Mutating an antibody Fv against a DUF4351 protein

The target is a DUF4351 domain-containing protein from Actinomadura, or possibly one domain of it.

Target sequence: MKTESRWYSETANAWIAEGEIKGEIRILFRILANRGIELTEEQRRRIDECMDPELVEAWADRALTVSTADELFA

Starting Fv, with heavy (H:) and light (L:) chains each numbered sequentially: VH: EVQLVESGGGLVQPGGSLRLSCAASGFTSEYAYYHWVRQAPGKGLEWVASIRVYRGDTYYADSVKGRFTISADTSKNTAYLQMNSLRAEDTAVYYCARLDLDLSLFRRLSYWGQGTLVTVSS VL: DIQMTQSPSSLSASVGDRVTITCRASQSIGNRLAWYQQKPGKAPKLLIYSASILYSGVPSRFSGSRSGTDFTLTISSLQPEDFATYYCQQFYYSSGQYGTFGQGTKVEIK

This is the structural model for those sequences.
């Protein structure tokens, strides 16, 4: 298993190669976690599989103000 | 039933100004982009300007920076393109396009108007 | 600026042919690319977004793919209604440029 520092460096390089959508998803999850918003496993999976960066950015914007996961997807 | 209707095109002298409008109806999402895309006679599509409505950030093609301003009025569901210092090479059909982001259904919806003609000629 | 180099500029094909159109981005744009179809006198129609996602209502004979900065639109079996001009468009706005198009590919009947 790679070290956490090496894992992060390799992950950042993959995000650069993939045009940053995985980085945007990571930021979205950090916002939700910091605001104490719990996702179901299904909701997390659907976001994690999203390939549309404009959708991810819109969720991130909404995540700044909602109180629940249901409101994120309303 | 979503519709986009462009207006404000016409004939203008070089150095003149026009303001294009793109009136949107039937939309419910605040998570949207407006785009202006132009097409000169017999030529390809050229992106002009974009606005991300929910954050207000704007983007311009180098050919129009400093002369054109995109804006949106969410209360009227309308986007605008203020075109100043017009040149002959700005002659084109100007399309308004709107991208809606459906956060509940995990998809985007793409809509285009039918275009408005701008002719810049002496 | 991000330049989108589209090829070929035109092609002739018969109904039933497999057609391939390519776009190359001048820098990495990830999957931030869309494909459009335009017929004379009409507004463009979205076919593919995010490089490979088929827009709702678009026939499954259309597909998109990416290899690095090279993007491909494929029509697996050309139909009479597919004779049109096709454009790619990038959405990589973090570079300060958003929405530049390739120069287009006209698909004509042979």

All structures and binding effects described here are computational predictions, not laboratory measurements.

Trial 1 makes H:Arg52His in CDR-H2, and by the model the variant is less likely to bind than the starting design. The arginine forms a salt bridge with target Glu57, which a shorter, mostly neutral histidine would probably struggle to keep. The variant has no reliable pose to confirm this, and the starting design remains the running best.

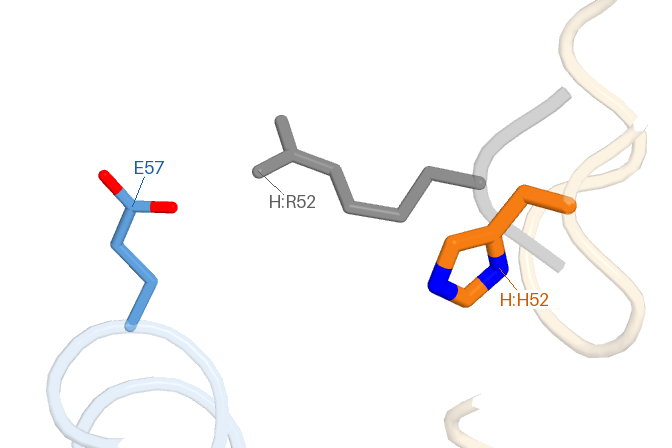
H:Arg52His beside target Glu57, with the old side chain in gray, the new one in orange and the target in blue. Each close-up shows one of several predicted models, with close polar atoms joined by dashes; the text counts only contacts that most of the models share.

Trial 2 combines H:Leu99Thr + H:Phe106Tyr + H:Arg108Gln in CDR-H3. The model finds binding far less likely, so all three are dropped. In the running best, H:Leu99 has no stable target contact, H:Phe106 rests against target Arg46, Trp59 and Phe73, and H:Arg108 pairs with target Asp52. Losing that charge pair is a plausible cause, but the variant cannot be placed with confidence and no mutation is isolated.

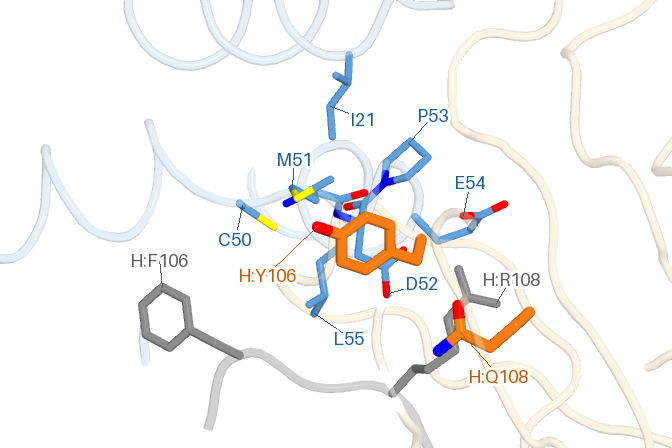
H:Phe106Tyr + H:Arg108Gln laid onto the earlier pose, near target Met51, Asp52, Glu54 and Leu55.

Trial 3 pairs H:Tyr54Asp + L:Asn31Leu, in CDR-H2 and CDR-L1. The variant is predicted to be less likely to bind and is discarded. H:Tyr54 lies against target Ala58 and Asp61, while L:Asn31 hydrogen-bonds to the backbone of target Met51. Aspartate may be repelled by Asp61, and leucine's side chain cannot hydrogen-bond, though the new pose is too uncertain to check either idea.

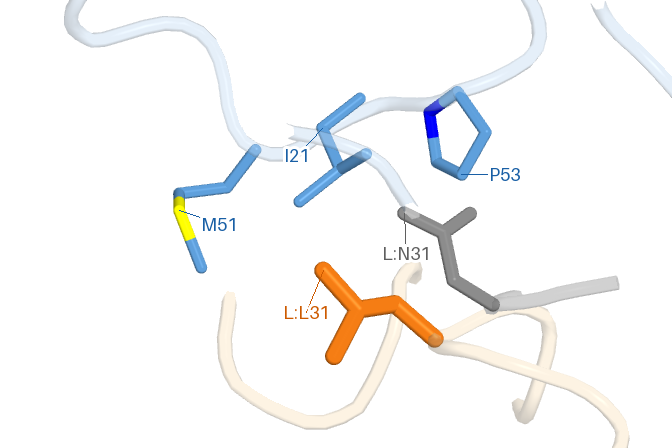
L:Asn31Leu with target Ile21, Met51 and Pro53.

Trial 4, H:Phe106Gln, leaves the modelled likelihood of binding about the same, and the running best stands. Glutamine gives up the ring's contact with target Phe73, but stays against Arg46 and Trp59, reaches Leu55 and hydrogen-bonds to Arg46. Elsewhere, H:Arg55 gains a salt bridge to target Asp61, while H:Leu103 loses its backbone hydrogen bond to target Trp59. The gains and losses seem to balance.

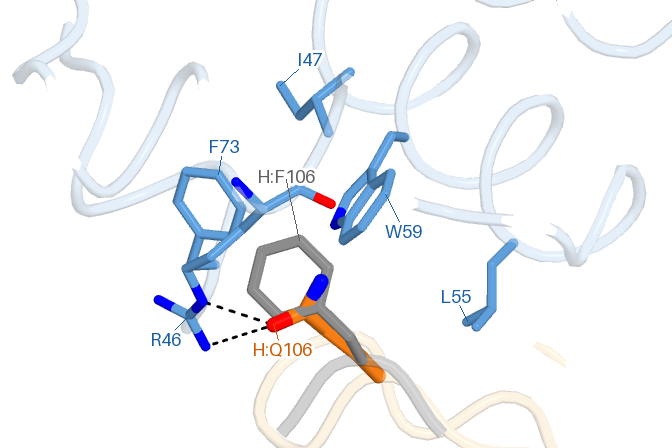
H:Phe106Gln among target Arg46, Ile47, Leu55, Trp59 and Phe73.

Trial 5 introduces H:Tyr33His + L:Gly30Ala, in CDR-H1 and CDR-L1. By the model, binding is about as likely as before, and neither is kept. Histidine settles against target Glu54, which the tyrosine only grazes, while alanine, like glycine, just brushes target Gly19. Polar contacts also appear elsewhere, including a hydrogen bond from L:Tyr98 to target Glu54, so new contacts need not mean a better design.

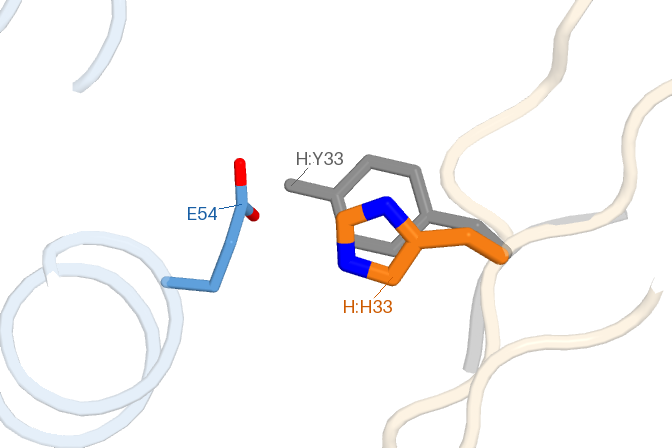
H:Tyr33His beside target Glu54, with the old binder laid onto the new pose.

Trial 6 makes H:Asp102Ser in CDR-H3, which the model rates far less likely to bind. The aspartate only skims target Leu55, and the variant has no dependable pose, so contacts do not explain the drop. The aspartate, which stays, may help shape the loop in a way the shorter serine cannot.

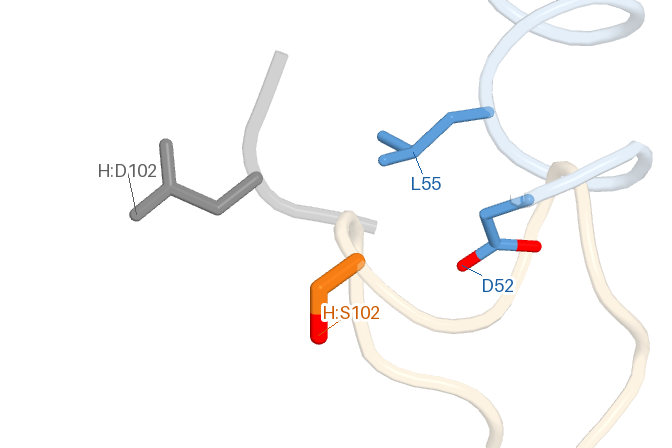
H:Asp102Ser laid onto the earlier pose, with target Asp52 and Leu55.

Trial 7 tests L:Tyr93Arg in CDR-L3. This variant is more likely to bind, by the model, and becomes the running best. The tyrosine has no lasting contact with the target, whereas arginine forms salt bridges with target Glu54 and Glu57. These acids sit about a helical turn apart, which probably suits a long, positive side chain able to reach both. H:Arg55 also gains a salt bridge to target Asp61.

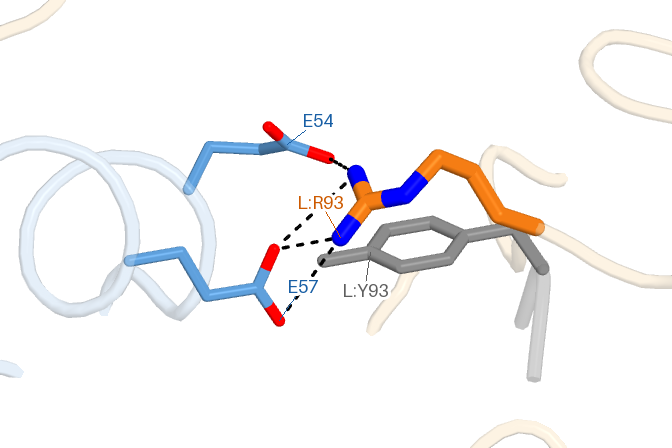
L:Tyr93Arg with target Glu54 and Glu57.

Trial 8 applies H:Ser104Gly + H:Phe106Tyr + L:Asn31Tyr. Predicted binding becomes more likely, and all three are carried forward. In CDR-H3, H:Gly104 only grazes target Phe73, and H:Tyr106 keeps the ring against target Arg46, Trp59 and Phe73, though no longer Ile47. L:Tyr31 trades a hydrogen bond to the target backbone for packing against Ala17, Glu18 and Met51. H:Leu101 also gains contact with target Ala58, and H:Leu103 with target Leu55. A closer overall fit may be the reason, but the credit belongs to the group.

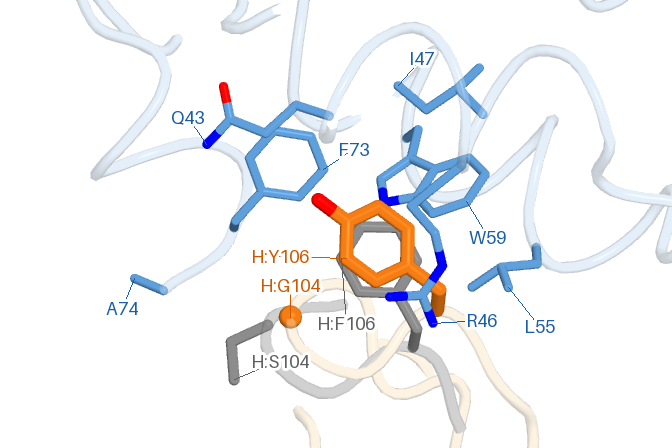
H:Ser104Gly + H:Phe106Tyr near target Arg46, Trp59, Phe73 and Ala74.

Trial 9 makes H:Leu105Lys in CDR-H3, and the model judges the result more likely to bind, making it the running best. Both side chains make only glancing contact with target Arg46, and H:Leu103 loses its packing against target Leu55, so the contacts leave the gain unexplained. Lysine may simply suit an exposed position near an acidic target.

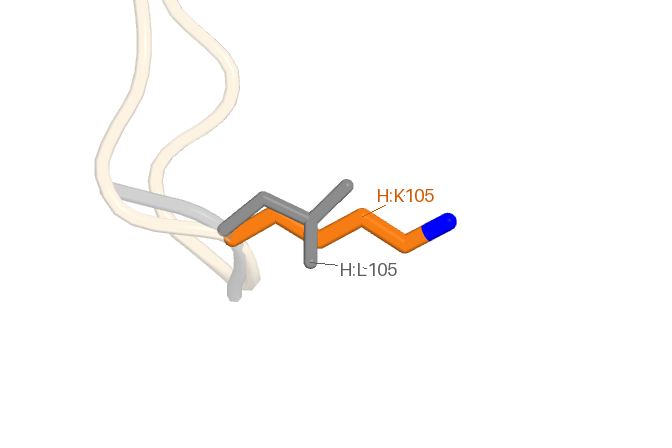
H:Leu105Lys, with no target residue close enough to be drawn.

Trial 10 brings together H:Leu103Phe + L:Gly30Thr + L:Tyr31Phe. Binding is far less likely in the prediction, and the set is rejected. The light-chain contacts hardly change: L:Thr30 stays clear of the target and L:Phe31 still lies against target Met51. H:Phe103 keeps leucine's packing partners, target Ala58, Trp59 and Arg62, and adds Leu55 and Phe73, but loses the backbone hydrogen bond to Trp59. H:Tyr31 also loses its hold on target Ala58 and Asp61. The larger ring may displace its neighbours, although it is not tested alone.

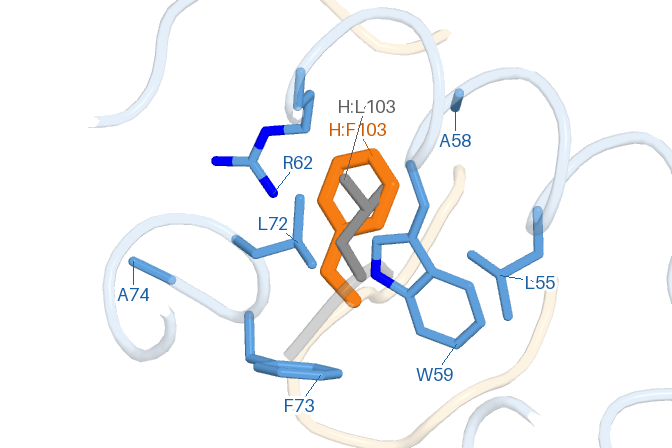
H:Leu103Phe among target Leu55, Ala58, Trp59, Arg62 and Phe73.

Trial 11, H:Tyr31Phe + H:Arg108Lys, yields a design the model considers less likely to bind, so the running best is unchanged. In CDR-H1, phenylalanine still meets target Ala58 and Arg62, but it lacks the hydroxyl that bonds to Asp61 and no longer packs there. Lysine keeps the salt bridge to target Asp52 and adds one to Glu54. The missing hydroxyl looks the likelier cause, though lysine may also be an imperfect substitute for arginine.

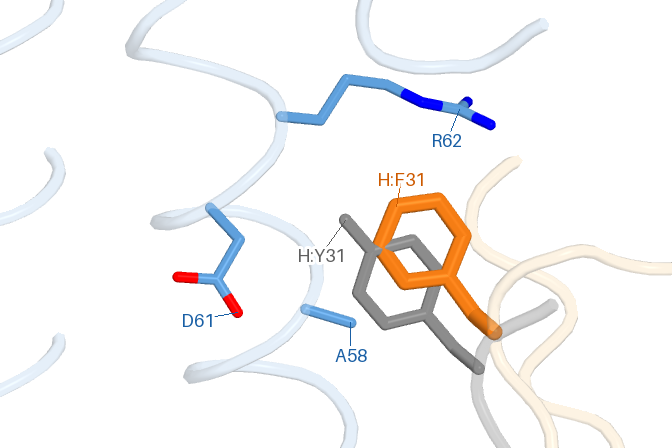
H:Tyr31Phe with target Ala58, Asp61 and Arg62.

Trial 12 tests H:Arg108His. By the model it is far less likely to bind, and arginine stays. Histidine hydrogen-bonds to target Asp52 and lies against Asp52 and Glu54, but the salt bridge is gone. H:Leu101 also loses contact with target Leu55, and L:Ser50 shifts its hydrogen bond from target Met51 to Asp52. This single mutation suggests that a long, positively charged side chain matters here, which also fits trial 2.

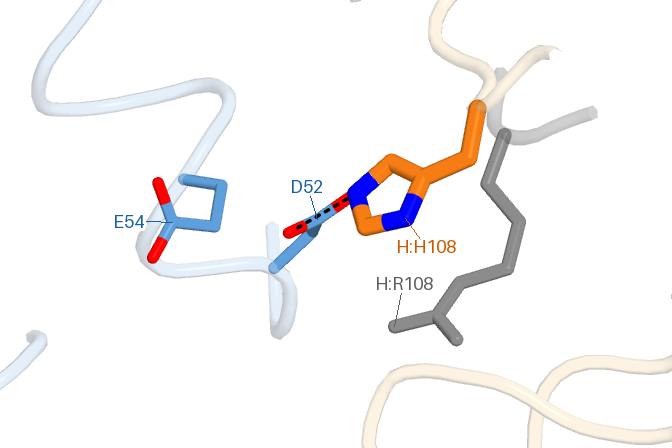
H:Arg108His with target Asp52 and Glu54.

Trial 13 makes H:Asp102Asn, and the variant is predicted to be about as likely to bind as the running best, so it is not adopted. Asparagine skims target Leu55 just as aspartate does. Set beside the serine of trial 6, this suggests that the side chain's size and shape matter more than its charge.

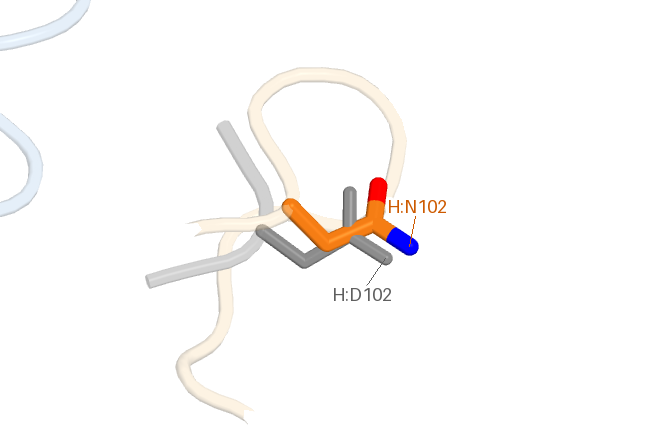
H:Asp102Asn, with no target residue near enough to be shown.

Trial 14 combines L:Ile53Thr + L:Tyr98Leu, in CDR-L2 and CDR-L3. The model finds binding more likely, and both enter the running best. L:Ile53 lightly touches target Met51 and L:Tyr98 hydrogen-bonds to target Glu54, whereas neither replacement makes a steady contact. Those interactions appear dispensable, but their loss does not explain the improvement, and neither mutation can be credited alone.

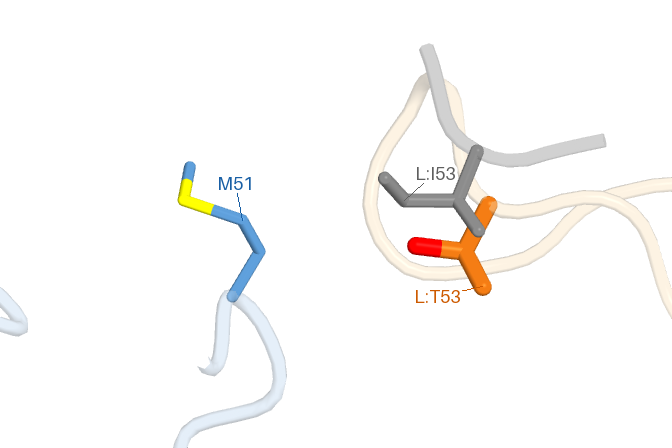
L:Ile53Thr beside target Met51.

Trial 15 introduces H:Arg55Tyr + L:Gly30Asn + L:Arg93Asn, which makes modelled binding far less likely and is not kept. In CDR-H2, H:Tyr55 hydrogen-bonds to target Asp61, which the arginine only brushes in the running best, and L:Asn30 grazes target Glu20. L:Asn93, however, loses the salt bridges to target Glu54 and Glu57, and L:Phe91 no longer rests against Glu54. Given trial 7, removing L:Arg93 is probably the main cost, though the other mutations may contribute.

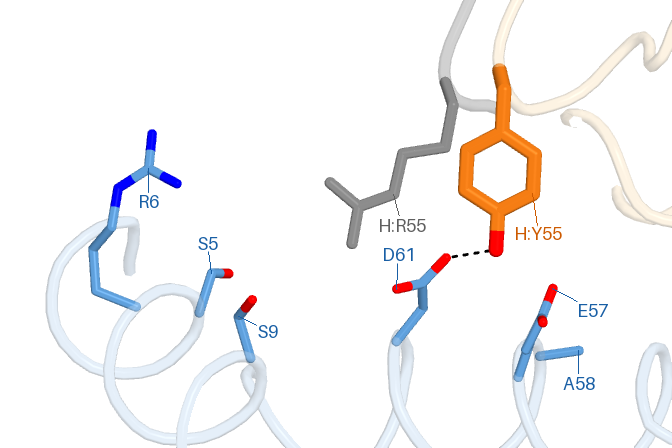
H:Arg55Tyr with target Ser5, Arg6, Ser9, Glu57, Ala58 and Asp61.

The overall best is the design from trial 14, which by the model is far more likely to bind than the start and has a confidently predicted interface. It carries H:Ser104Gly + H:Leu105Lys + H:Phe106Tyr + L:Asn31Tyr + L:Ile53Thr + L:Tyr93Arg + L:Tyr98Leu.

Final sequence: VH: EVQLVESGGGLVQPGGSLRLSCAASGFTSEYAYYHWVRQAPGKGLEWVASIRVYRGDTYYADSVKGRFTISADTSKNTAYLQMNSLRAEDTAVYYCARLDLDLGKYRRLSYWGQGTLVTVSS VL: DIQMTQSPSSLSASVGDRVTITCRASQSIGYRLAWYQQKPGKAPKLLIYSASTLYSGVPSRFSGSRSGTDFTLTISSLQPEDFATYYCQQFYRSSGQLGTFGQGTKVEIK

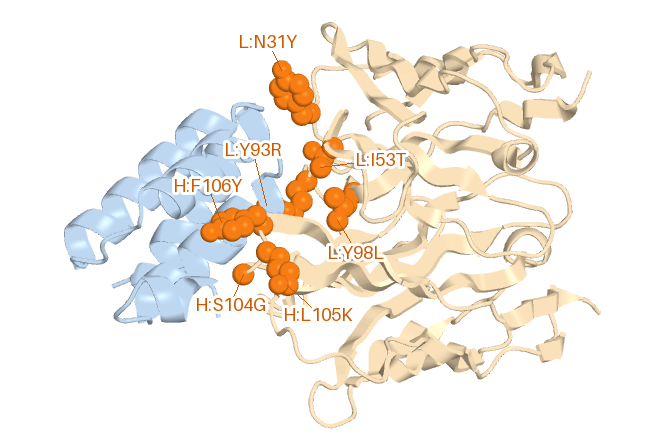
The whole final complex, with the target in pale blue, the binder in pale orange and side chains that differ from the start as orange spheres.

Against this target, the predictions favor long, positive side chains facing its acidic patch: H:Arg108 at target Asp52, H:Arg52 at Glu57, and L:Arg93 across Glu54 and Glu57. Alongside these charge pairs, they favor CDR-H3 packing, with H:Leu101 and H:Leu103 covering target Leu55, Ala58 and Trp59, and H:Tyr106 meeting target Arg46, Trp59 and Phe73. That last position seems tolerant, since glutamine does about as well there as phenylalanine. Other tyrosines extend the interface: H:Tyr31 hydrogen-bonds to target Asp61, H:Tyr54 rests on target Ala58 and Asp61, and L:Tyr31 lies against target Met51. Despite little direct contact, the model also prefers H:Lys105 to leucine, and H:Asp102 or H:Asn102 to serine.

The predictions argue most clearly against replacing the salt-bridging arginines with shorter, neutral residues and against shrinking H:Asp102. With less certainty, because these mutations come in groups, they also disfavor enlarging H:Leu103, removing the hydroxyl of H:Tyr31, and placing an acid opposite target Asp61.